Mutational analysis of a minibinder against N(6)-L-threonylcarbamoyladenine synthase

The site on N(6)-L-threonylcarbamoyladenine synthase from Bacillota mixes hydrocarbon with charge: valines, leucine and phenylalanines lie among arginines, lysine and glutamate on helices and adjoining loops. A binder has to cover the nonpolar surface while accommodating these polar neighbors. The starting design has 65 residues, forming two helices joined by a loop. All structures and binding effects described here are computed, not measured.

Target sequence: MARYLGIDTSNYTTSVALYNSASGEVWQRKQLLPVKDGALGLRQSDAVFSHVKQLGALIESLFQEHGGAPDGIGVSVRPRDAEGSYMPCFLVGETAARCVAAVCGVPLSCVSHQAGHIAAALYSTGRLDLIGQRFAAFHLSGGTTECVIVQPRTGNPLTVNLFAQSLDLKAGQAVDRVGGMLGLPFPAGPRLEELARRSKKTFRIKAASKGADCSLSGIENKCRSMLDAGEAPCDVARFCLDSILAALTHMTVSVRNAYGEIPLVYAGGVMSNAMIRTAMETRFGGLFAQPQFSADNAAGTAVLARVMQEDSV

Starting binder sequence: QDIFEIINEAQEILEERVERLIDKYFGDDDDFDSLDEDTRRKFFFELIFEFEKDIEFVIEAVAER

This is the structural model for those sequences.
């Protein structure tokens, strides 16, 4: 068996992927859900309907280009593995996956969106061998700032437990808000990094923390205060990035204290910042997901289908 | 690729059924999260039921080939 179809119909993106386990190749098709002019989000009913309209063409497009029926299927059916975790949009992907499995006579594996996301990150690092081992996974974005411990349990090769999170502002939000106060275009990450590289300062920052958790809301306030006091924009940008780095460092040290030298996987749009990535790599090592596998995708559900279905042989 | 023709037909049928169900439950400003809990559960259950009928359509179409 070599070809695995993945499906993910999460809140903002219709995603399909085809994983060839022999070659290691992944081919993806994604389509953002349409959002009404000026709206900040989608109604869940609109998400369900848009996924229904979009999914079939994406699946057909994959198989027209890459041929053949799948040997197995994976689909995200819930946001997280926690009991009671559900959203109606995942029913669309699950239904399509069940239809394809019935038509093709192939196995189907149902996973969480979160597990799929972690598996895609591992795929992009070349370290699928970590599935079935204990590791820490970090996700830093506008929507999520957390560290989870991933390890196998009976029946689940990627059991996920929250270890630490931001208690307030997310790292990507901090980047964009500070960028906005400095007049940078949205999304601010690349420009904020470019600006911060001009600074000759390095800030020594103690992360605002409670246990392993962190608080990032003070970054925006301090950056505003620095700017009002006449600090150079490049120093304000550097302070923002150094503050995020301090929080990430605190979380990573907390993992080392609790679990020792387990592998570290970093993902999310904030981790595309080369200053942050290099500092973390230099001090701790670690694996850094490619940006295209940090957004919503179905590659991880395809990978997990192979893992779960080949292990049952 | 008869397989994807069956799946595409099922998806077109499902689109019509889902549209009717959304029209039944939602006005202009309504969303799933704004409905009371009993109405959300009823919508979710009816949605599952429509999806199960769609799967049965596919199974029957495959058996006829």
């Amino acid at each position: 068996m070599a070809r695995y179809l993945g499906i993910d119909t999460s809140n903002y993106t219709t995603s399909v992927a085809l994983y060839n386990s022999a070659s290691g190749e992944v081919w993806q098709r994604k389509q953002l859900l349409p959002v009404k002019d000026g709206a900040l989000g989608l109604r869940q009913s609109d998400a369900v309907f848009s996924h229904v309209k979009q999914l079939g063409a994406l699946i057909e497009s994959l198989f027209q280009e890459h041929g053949g029926a799948p040997d197995g299927i994976g689909v995200s059916v819930r946001p997280r593995d926690a009991e009671g975790s559900y959203m109606p949009c995942f029913l669309v992907g699950e239904t399509a996956a069940r239809c394809v499995a019935a038509v093709c006579g192939v196995p189907l594996s149902c996973v969480s969106h979160q597990a799929g996301h972690i598996a895609a990150a591992l795929y992009s690092t070349g370290r699928l061998d970590l599935i079935g081992q204990r590791f820490a996974a970090f996700h830093l974005s506008g929507g999520t700032t957390e560290c989870v411990i991933v390890q196998p349990r009976t029946g689940n090769p990627l059991t996920v437990n929250l270890f630490a999170q931001s208690l307030d502002l997310k790292a990507g939000q901090a980047v964009d808000r500070v960028g906005g106060m400095l007049g940078l275009p949205f999304p601010a990450g690349p420009r904020l990094e470019e600006l911060a590289r001009r600074s000759k300062k390095t800030f020594r920052i103690k992360a605002a923390s409670k246990g392993a958790d962190c608080s990032l809301s003070g970054i925006e306030n301090k950056c505003r205060s620095m700017l009002d006091a006449g600090e150079a924009p490049c120093d304000v940008a550097r302070f923002c990035l150094d503050s995020i780095l301090a929080a990430l460092t605190h979380m990573t040290v907390s993992v080392r204290n609790a679990y020792g030298e387990i592998p570290l996987v970093y993902a999310g749009g904030v981790m595309s910042n080369a200053m942050i990535r290099t500092a973390m790599e230099t001090r701790f090592g670690g694996l850094f997901a490619q940006p295209q596998f940090s957004a919503d995708n179905a590659a991880g559900t395809a990978v997990l289908a192979r893992v779960m279905q080949e292990d049952s042989v | 690729q008869d397989i994807f023709e069956i799946i595409n037909e099922a998806q077109e049928i499902l689109e019509e059924r889902v549209e009717r169900l959304i029209d039944k439950y939602f006005g202009d400003d309504d969303d799933f999260d704004s409905l009371d809990e009993d109405t959300r559960r009823k919508f979710f259950f009816e949605l599952i039921f429509e999806f199960e009928k769609d799967i049965e359509f596919v199974i029957e179409a495959v058996a006829e080939r």

Each variant is built on and compared with the baseline, the best design up to that point. Mutations always refer to the binder.

D30L is expected to weaken binding. In the baseline, loop residue D30 hydrogen-bonds through its backbone to target R43, whereas the variant has no reliable bound pose. Leucine has the same backbone groups, so any explanation is indirect: aspartate may support the loop's shape or complement the arginine's charge. D30 is retained.

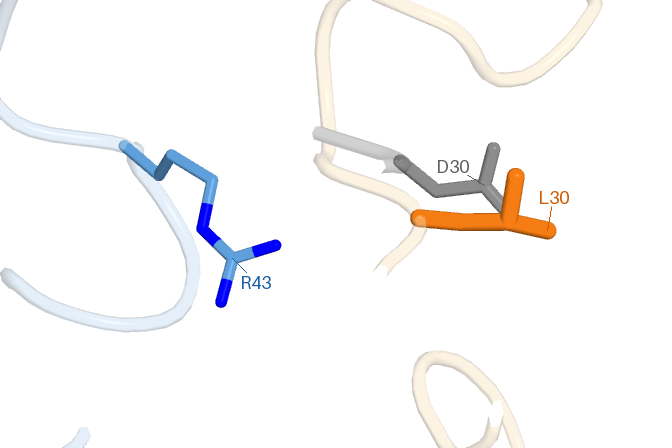
D30L near target R43, with the old side chain in gray, the new one in orange and target residues in blue. Dashes in these pictures mark polar contacts in a single prediction; a bond that most other predictions lack is treated as absent in the text.

The next variant combines F44Y, E52D and D54A in the second helix, and the predicted outcome is an improvement. Y44 covers target Y86, P88 and L91 as phenylalanine did. Position 52 has no persistent contact before or after, and position 54 stays marginal. Elsewhere, binder F4 reaches target E60, F51 reaches V52, and Q11 hydrogen-bonds to the backbone of K53. The fit may have shifted, but no single mutation can be credited. All three enter the baseline.

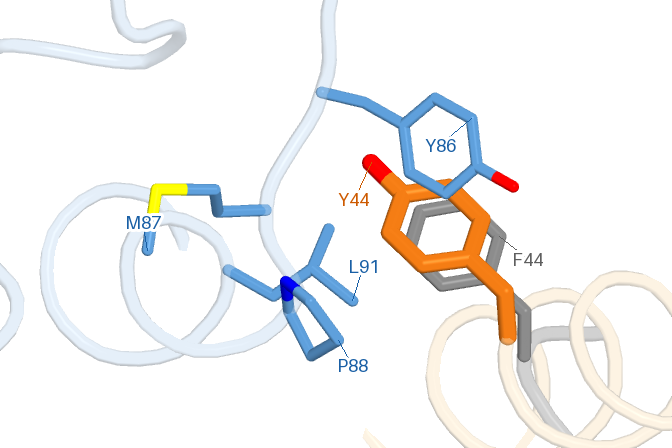
F44Y with target Y86, M87, P88 and L91.

Taken together, I7A, D30F and R41F are a large predicted loss for binding. Beforehand, I7 in the first helix grazes target V100, D30 bonds to R43, and R41 in the second helix brushes Y86. The variant cannot be placed with confidence. A hydrophobic residue at position 30 again accompanies a decline, although the other mutations may contribute. The baseline stands.

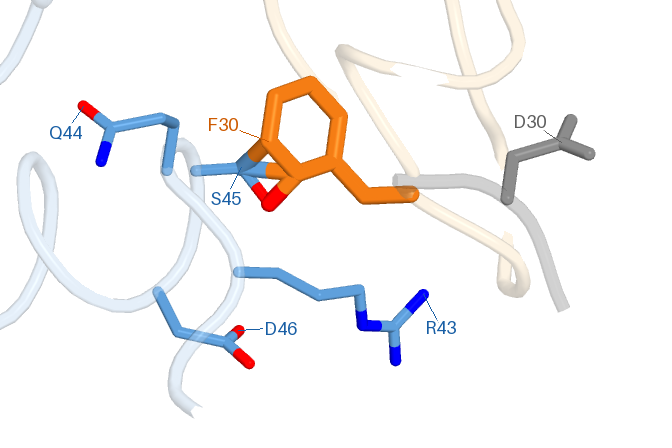
D30F with target R43, Q44, S45 and D46.

F51L seems binding-neutral in the prediction. In the second helix, F51 lies against target V52, L91, V92 and T95, while the smaller leucine keeps only L91 and T95. Binder V18 now meets V52 as Q11 loses its packing there, which may even out the exchange. An aromatic ring appears unnecessary here, and the variant is not adopted.

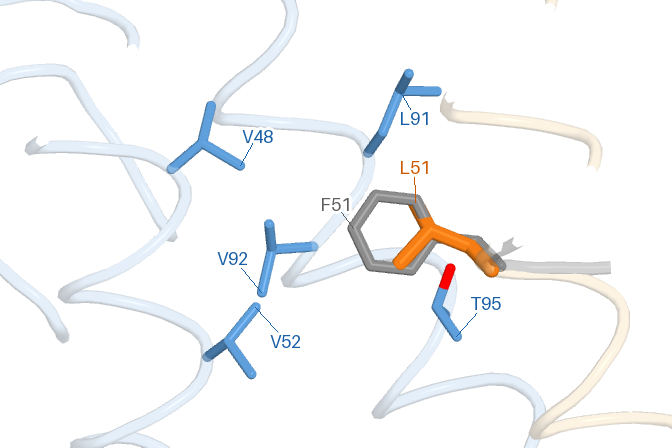
F51L with target V48, V52, L91, V92 and T95.

Modeling I55V in the second helix suggests that it enhances binding. Isoleucine contacts target T95 and R98, and valine keeps only R98. The contacts do not explain the gain, though a shorter nonpolar side chain may sit more easily against the target helix. V55 joins the baseline.

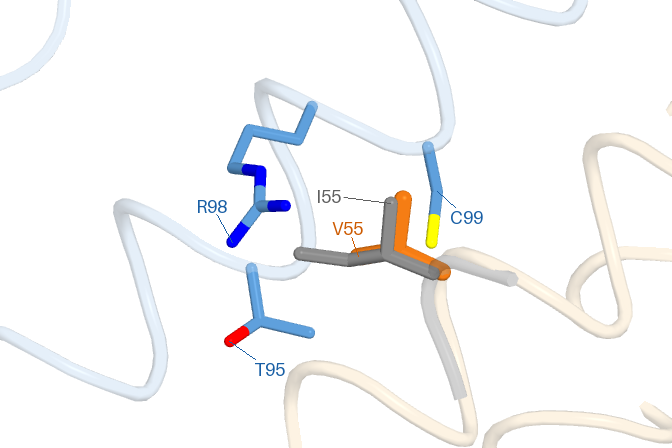
I55V with target T95, R98 and C99.

Were the binder to take on E19Q, predicted binding would be essentially unchanged. Both side chains rest on target F49 from the first helix, while binder F32 loses contact with Y86. Glutamate and glutamine are similar in length, so this contact probably depends more on shape than on charge. E19 stays.

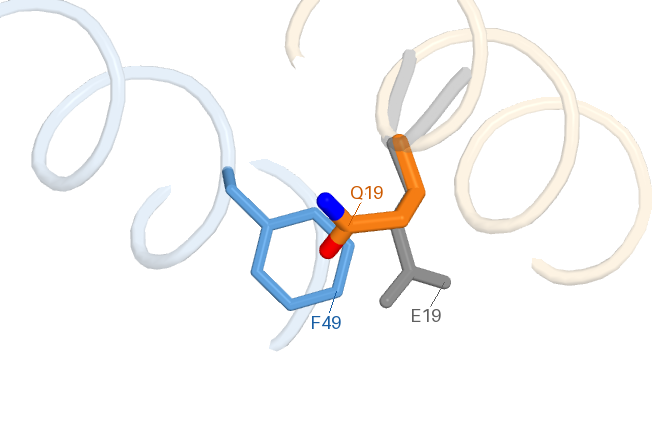
E19Q with target F49.

V55Q is expected to weaken binding greatly. Glutamine keeps valine's contact with target R98 and adds C99, but the baseline's salt bridge between binder D52 and R98 disappears. The longer, polar side chain may disturb that pairing or bury its amide poorly. With isoleucine also trailing valine, this position seems to prefer a compact nonpolar residue, and V55 remains.

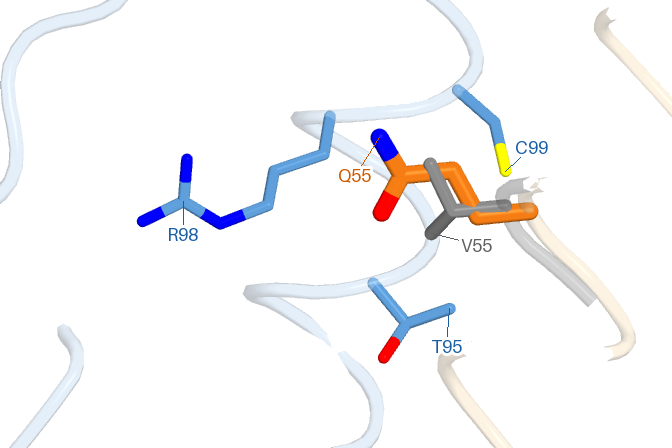
V55Q with target T95, R98 and C99.

For I7L, in the first helix, the computed outcome is an improvement. Isoleucine only grazes target V100, whereas leucine nestles against C99, V100 and V103. Binder I3 also gains F63, although Q11 loses its packing on V52 and its hydrogen bond to the G56 backbone. Leucine branches farther from the main chain, which plausibly suits this hydrophobic patch. L7 is carried forward.

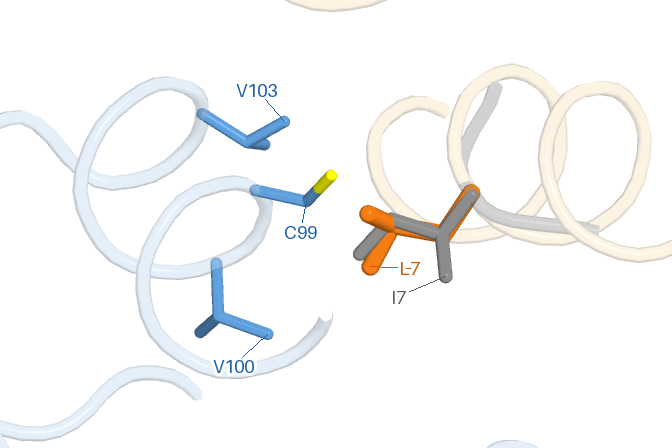
I7L with target C99, V100 and V103.

F4N is a large predicted loss for binding. Near the start of the first helix, F4 spans target I59, E60 and F63, but asparagine barely reaches E60. Binder I3 also loses F63, and L7 loses V103. A small amide probably cannot replace the ring's broad nonpolar face, so neighboring contacts loosen too. F4 is kept.

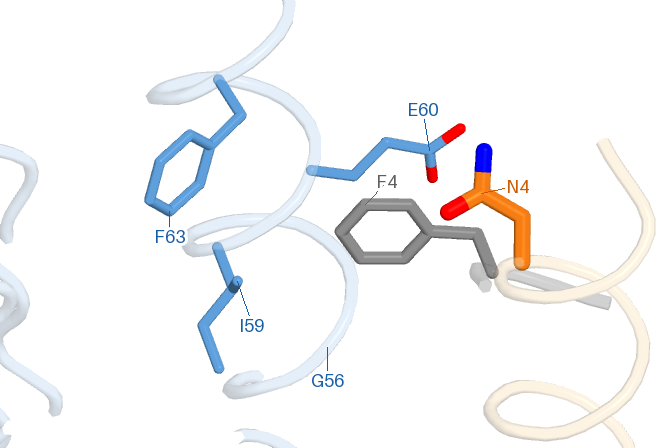
F4N with target G56, I59, E60 and F63.

F4Q seems, in the prediction, to hurt binding severely. Glutamine gives up the ring's contacts with target I59 and F63 and only brushes E60. Binder I3 again leaves F63, and F32 leaves Y86. Lengthening the amide does not help, which points to a need for hydrophobic bulk. The baseline is unchanged.

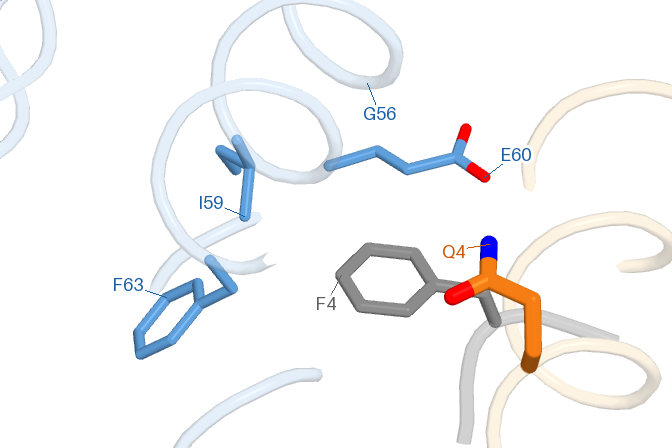
F4Q with target G56, I59, E60 and F63.

Modeled together, Q11T, L14I and D28W appear to impair binding. In the first helix, Q11 hydrogen-bonds to the backbone of target V52 and K53, whereas threonine, probably too short, merely grazes V52. I14 sits more firmly on V52 than leucine did, and loop residue W28 preserves the backbone bond to R43. Binder I3, L7 and V55 lose F63, V103 and C99, respectively. The missing hydrogen bonds are a plausible but unisolated cause, and the set is dropped.

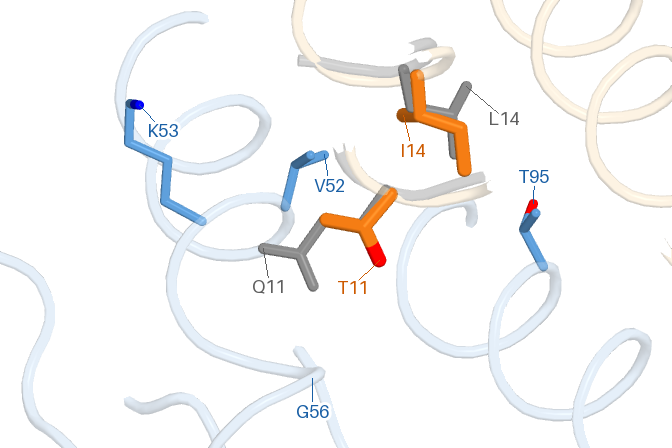
Q11T and L14I with target V52, K53, G56 and T95.

Were the binder to take on E15V and F51L, the predicted result would be an improvement. In the first helix, E15 lies against target V52 and K53, while valine meets F49 and V52, a better chemical match for a nonpolar residue. L51 again keeps L91 and T95 but relinquishes V52 and V92. Binder I6 gains V103, L14 gains T95 and V18 gains V52, while V55 loses C99. F51L alone was neutral on an earlier baseline, which suggests a role for E15V, though the two may cooperate. Both are adopted.

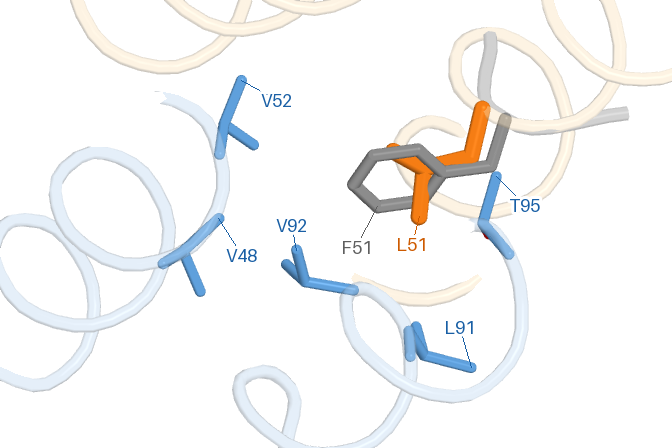
F51L with target V48, V52, L91, V92 and T95.

I6P with F26L is expected to weaken binding sharply. I6 rests on target V103 and loop residue F26 on S45, but both replacements make only glancing contact. Binder L7, L14 and V18 lose V100, T95 and V52, respectively, although V55 gains T95 and C99. Proline lacks a backbone NH and may distort the first helix, but its effect cannot be separated from the loss of the ring. Neither is kept.

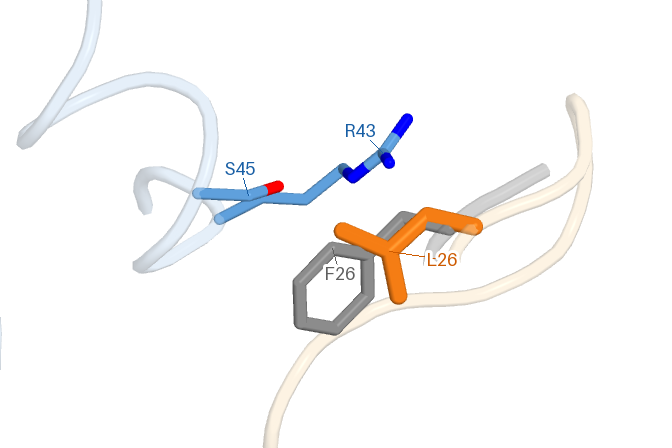
F26L with target R43 and S45.

For the loop mutation F32M, the computed outcome is no appreciable change. Methionine retains phenylalanine's contacts with target Q44 and P88 but not Y86, and binder D33 loses its hydrogen bond to Q44. A flexible hydrophobic chain apparently serves about as well as the ring. F32 stays.

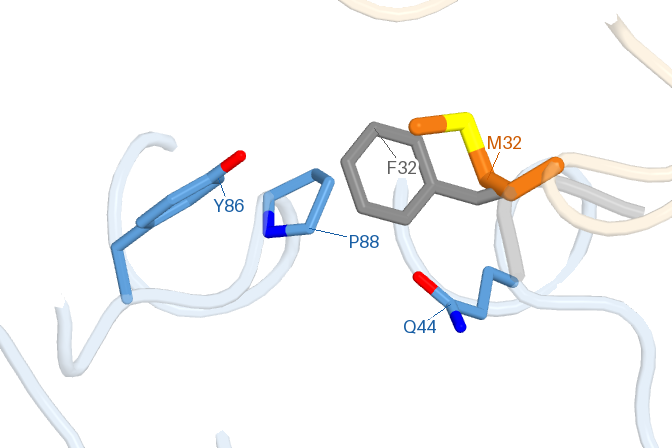
F32M with target Q44, Y86 and P88.

A10W with F26Y is a large predicted loss for binding. In the first helix, A10 hardly reaches target C99, while tryptophan contacts V92, A96 and C99. Y26 keeps the contact with S45. Binder F4 loses I59, L7 trades C99 and V103 for I59, and Q11 and V55 add packing on K53 and T95. The bulky indole may push the helix out of position, though the tyrosine could also contribute. The baseline is retained.

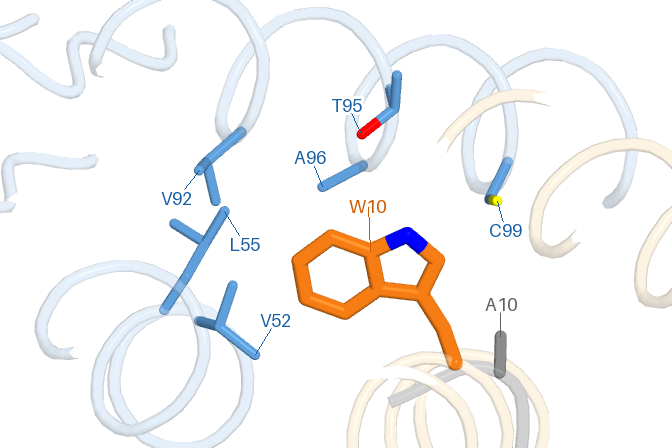
A10W with target V52, L55, V92, T95, A96 and C99.

I6S with F43Q seems, by prediction, to hurt binding severely. In the baseline, I6 covers target V103 and F43, in the second helix, covers P88. No dependable pose emerges for the variant. Both mutations replace nonpolar contacts with polar groups, a likely reason for the decline, but their shares are unknown. Neither is adopted.

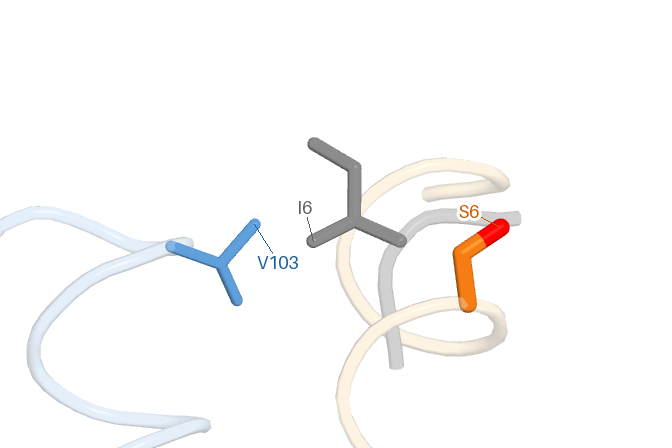
I6S near target V103, with the variant superimposed on the baseline's pose.

The best design carries I7L, E15V, F44Y, F51L, E52D, D54A and I55V. It is predicted to bind far better than the starting design, and its interface is modeled with confidence.

Final binder sequence: QDIFEILNEAQEILVERVERLIDKYFGDDDDFDSLDEDTRRKFYFELIFELDKAVEFVIEAVAER

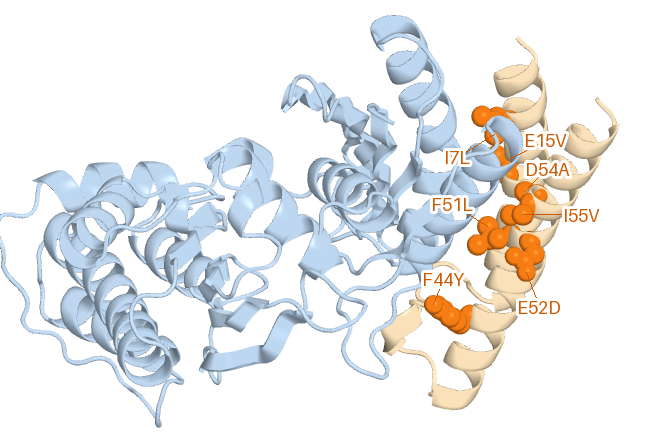
The final complex, with the target in pale blue, the binder in pale orange and side chains that differ from the start as orange spheres.

For this target, the predictions favor well-fitted hydrophobic coverage. On the binder's first helix, that means a large nonpolar residue at position 4 against target I59 and F63, and leucine at 7 against C99, V100 and V103. With less direct support, it also means isoleucine at 6 on V103 and valine at 15 on F49 and V52. On the second helix, F43, Y44 and L47 cover the target around P88 and L91, position 51 accepts leucine or phenylalanine, and position 55 does best with compact valine beside R98. Position 19 tolerates glutamine, and position 32 methionine.

The favored design also keeps specific polar contacts: binder Q11 with the backbone of target V52 and K53, D52 with R98, and the loop with R43 and Q44. The predictions argue against amides at positions 4 and 55 and hydrophobic replacement of D30. Proline or serine at 6, tryptophan at 10, threonine at 11 and glutamine at 43 merit caution, although each appears only in combination. Added contacts at a mutated position do not ensure better predicted binding when established ones are lost elsewhere.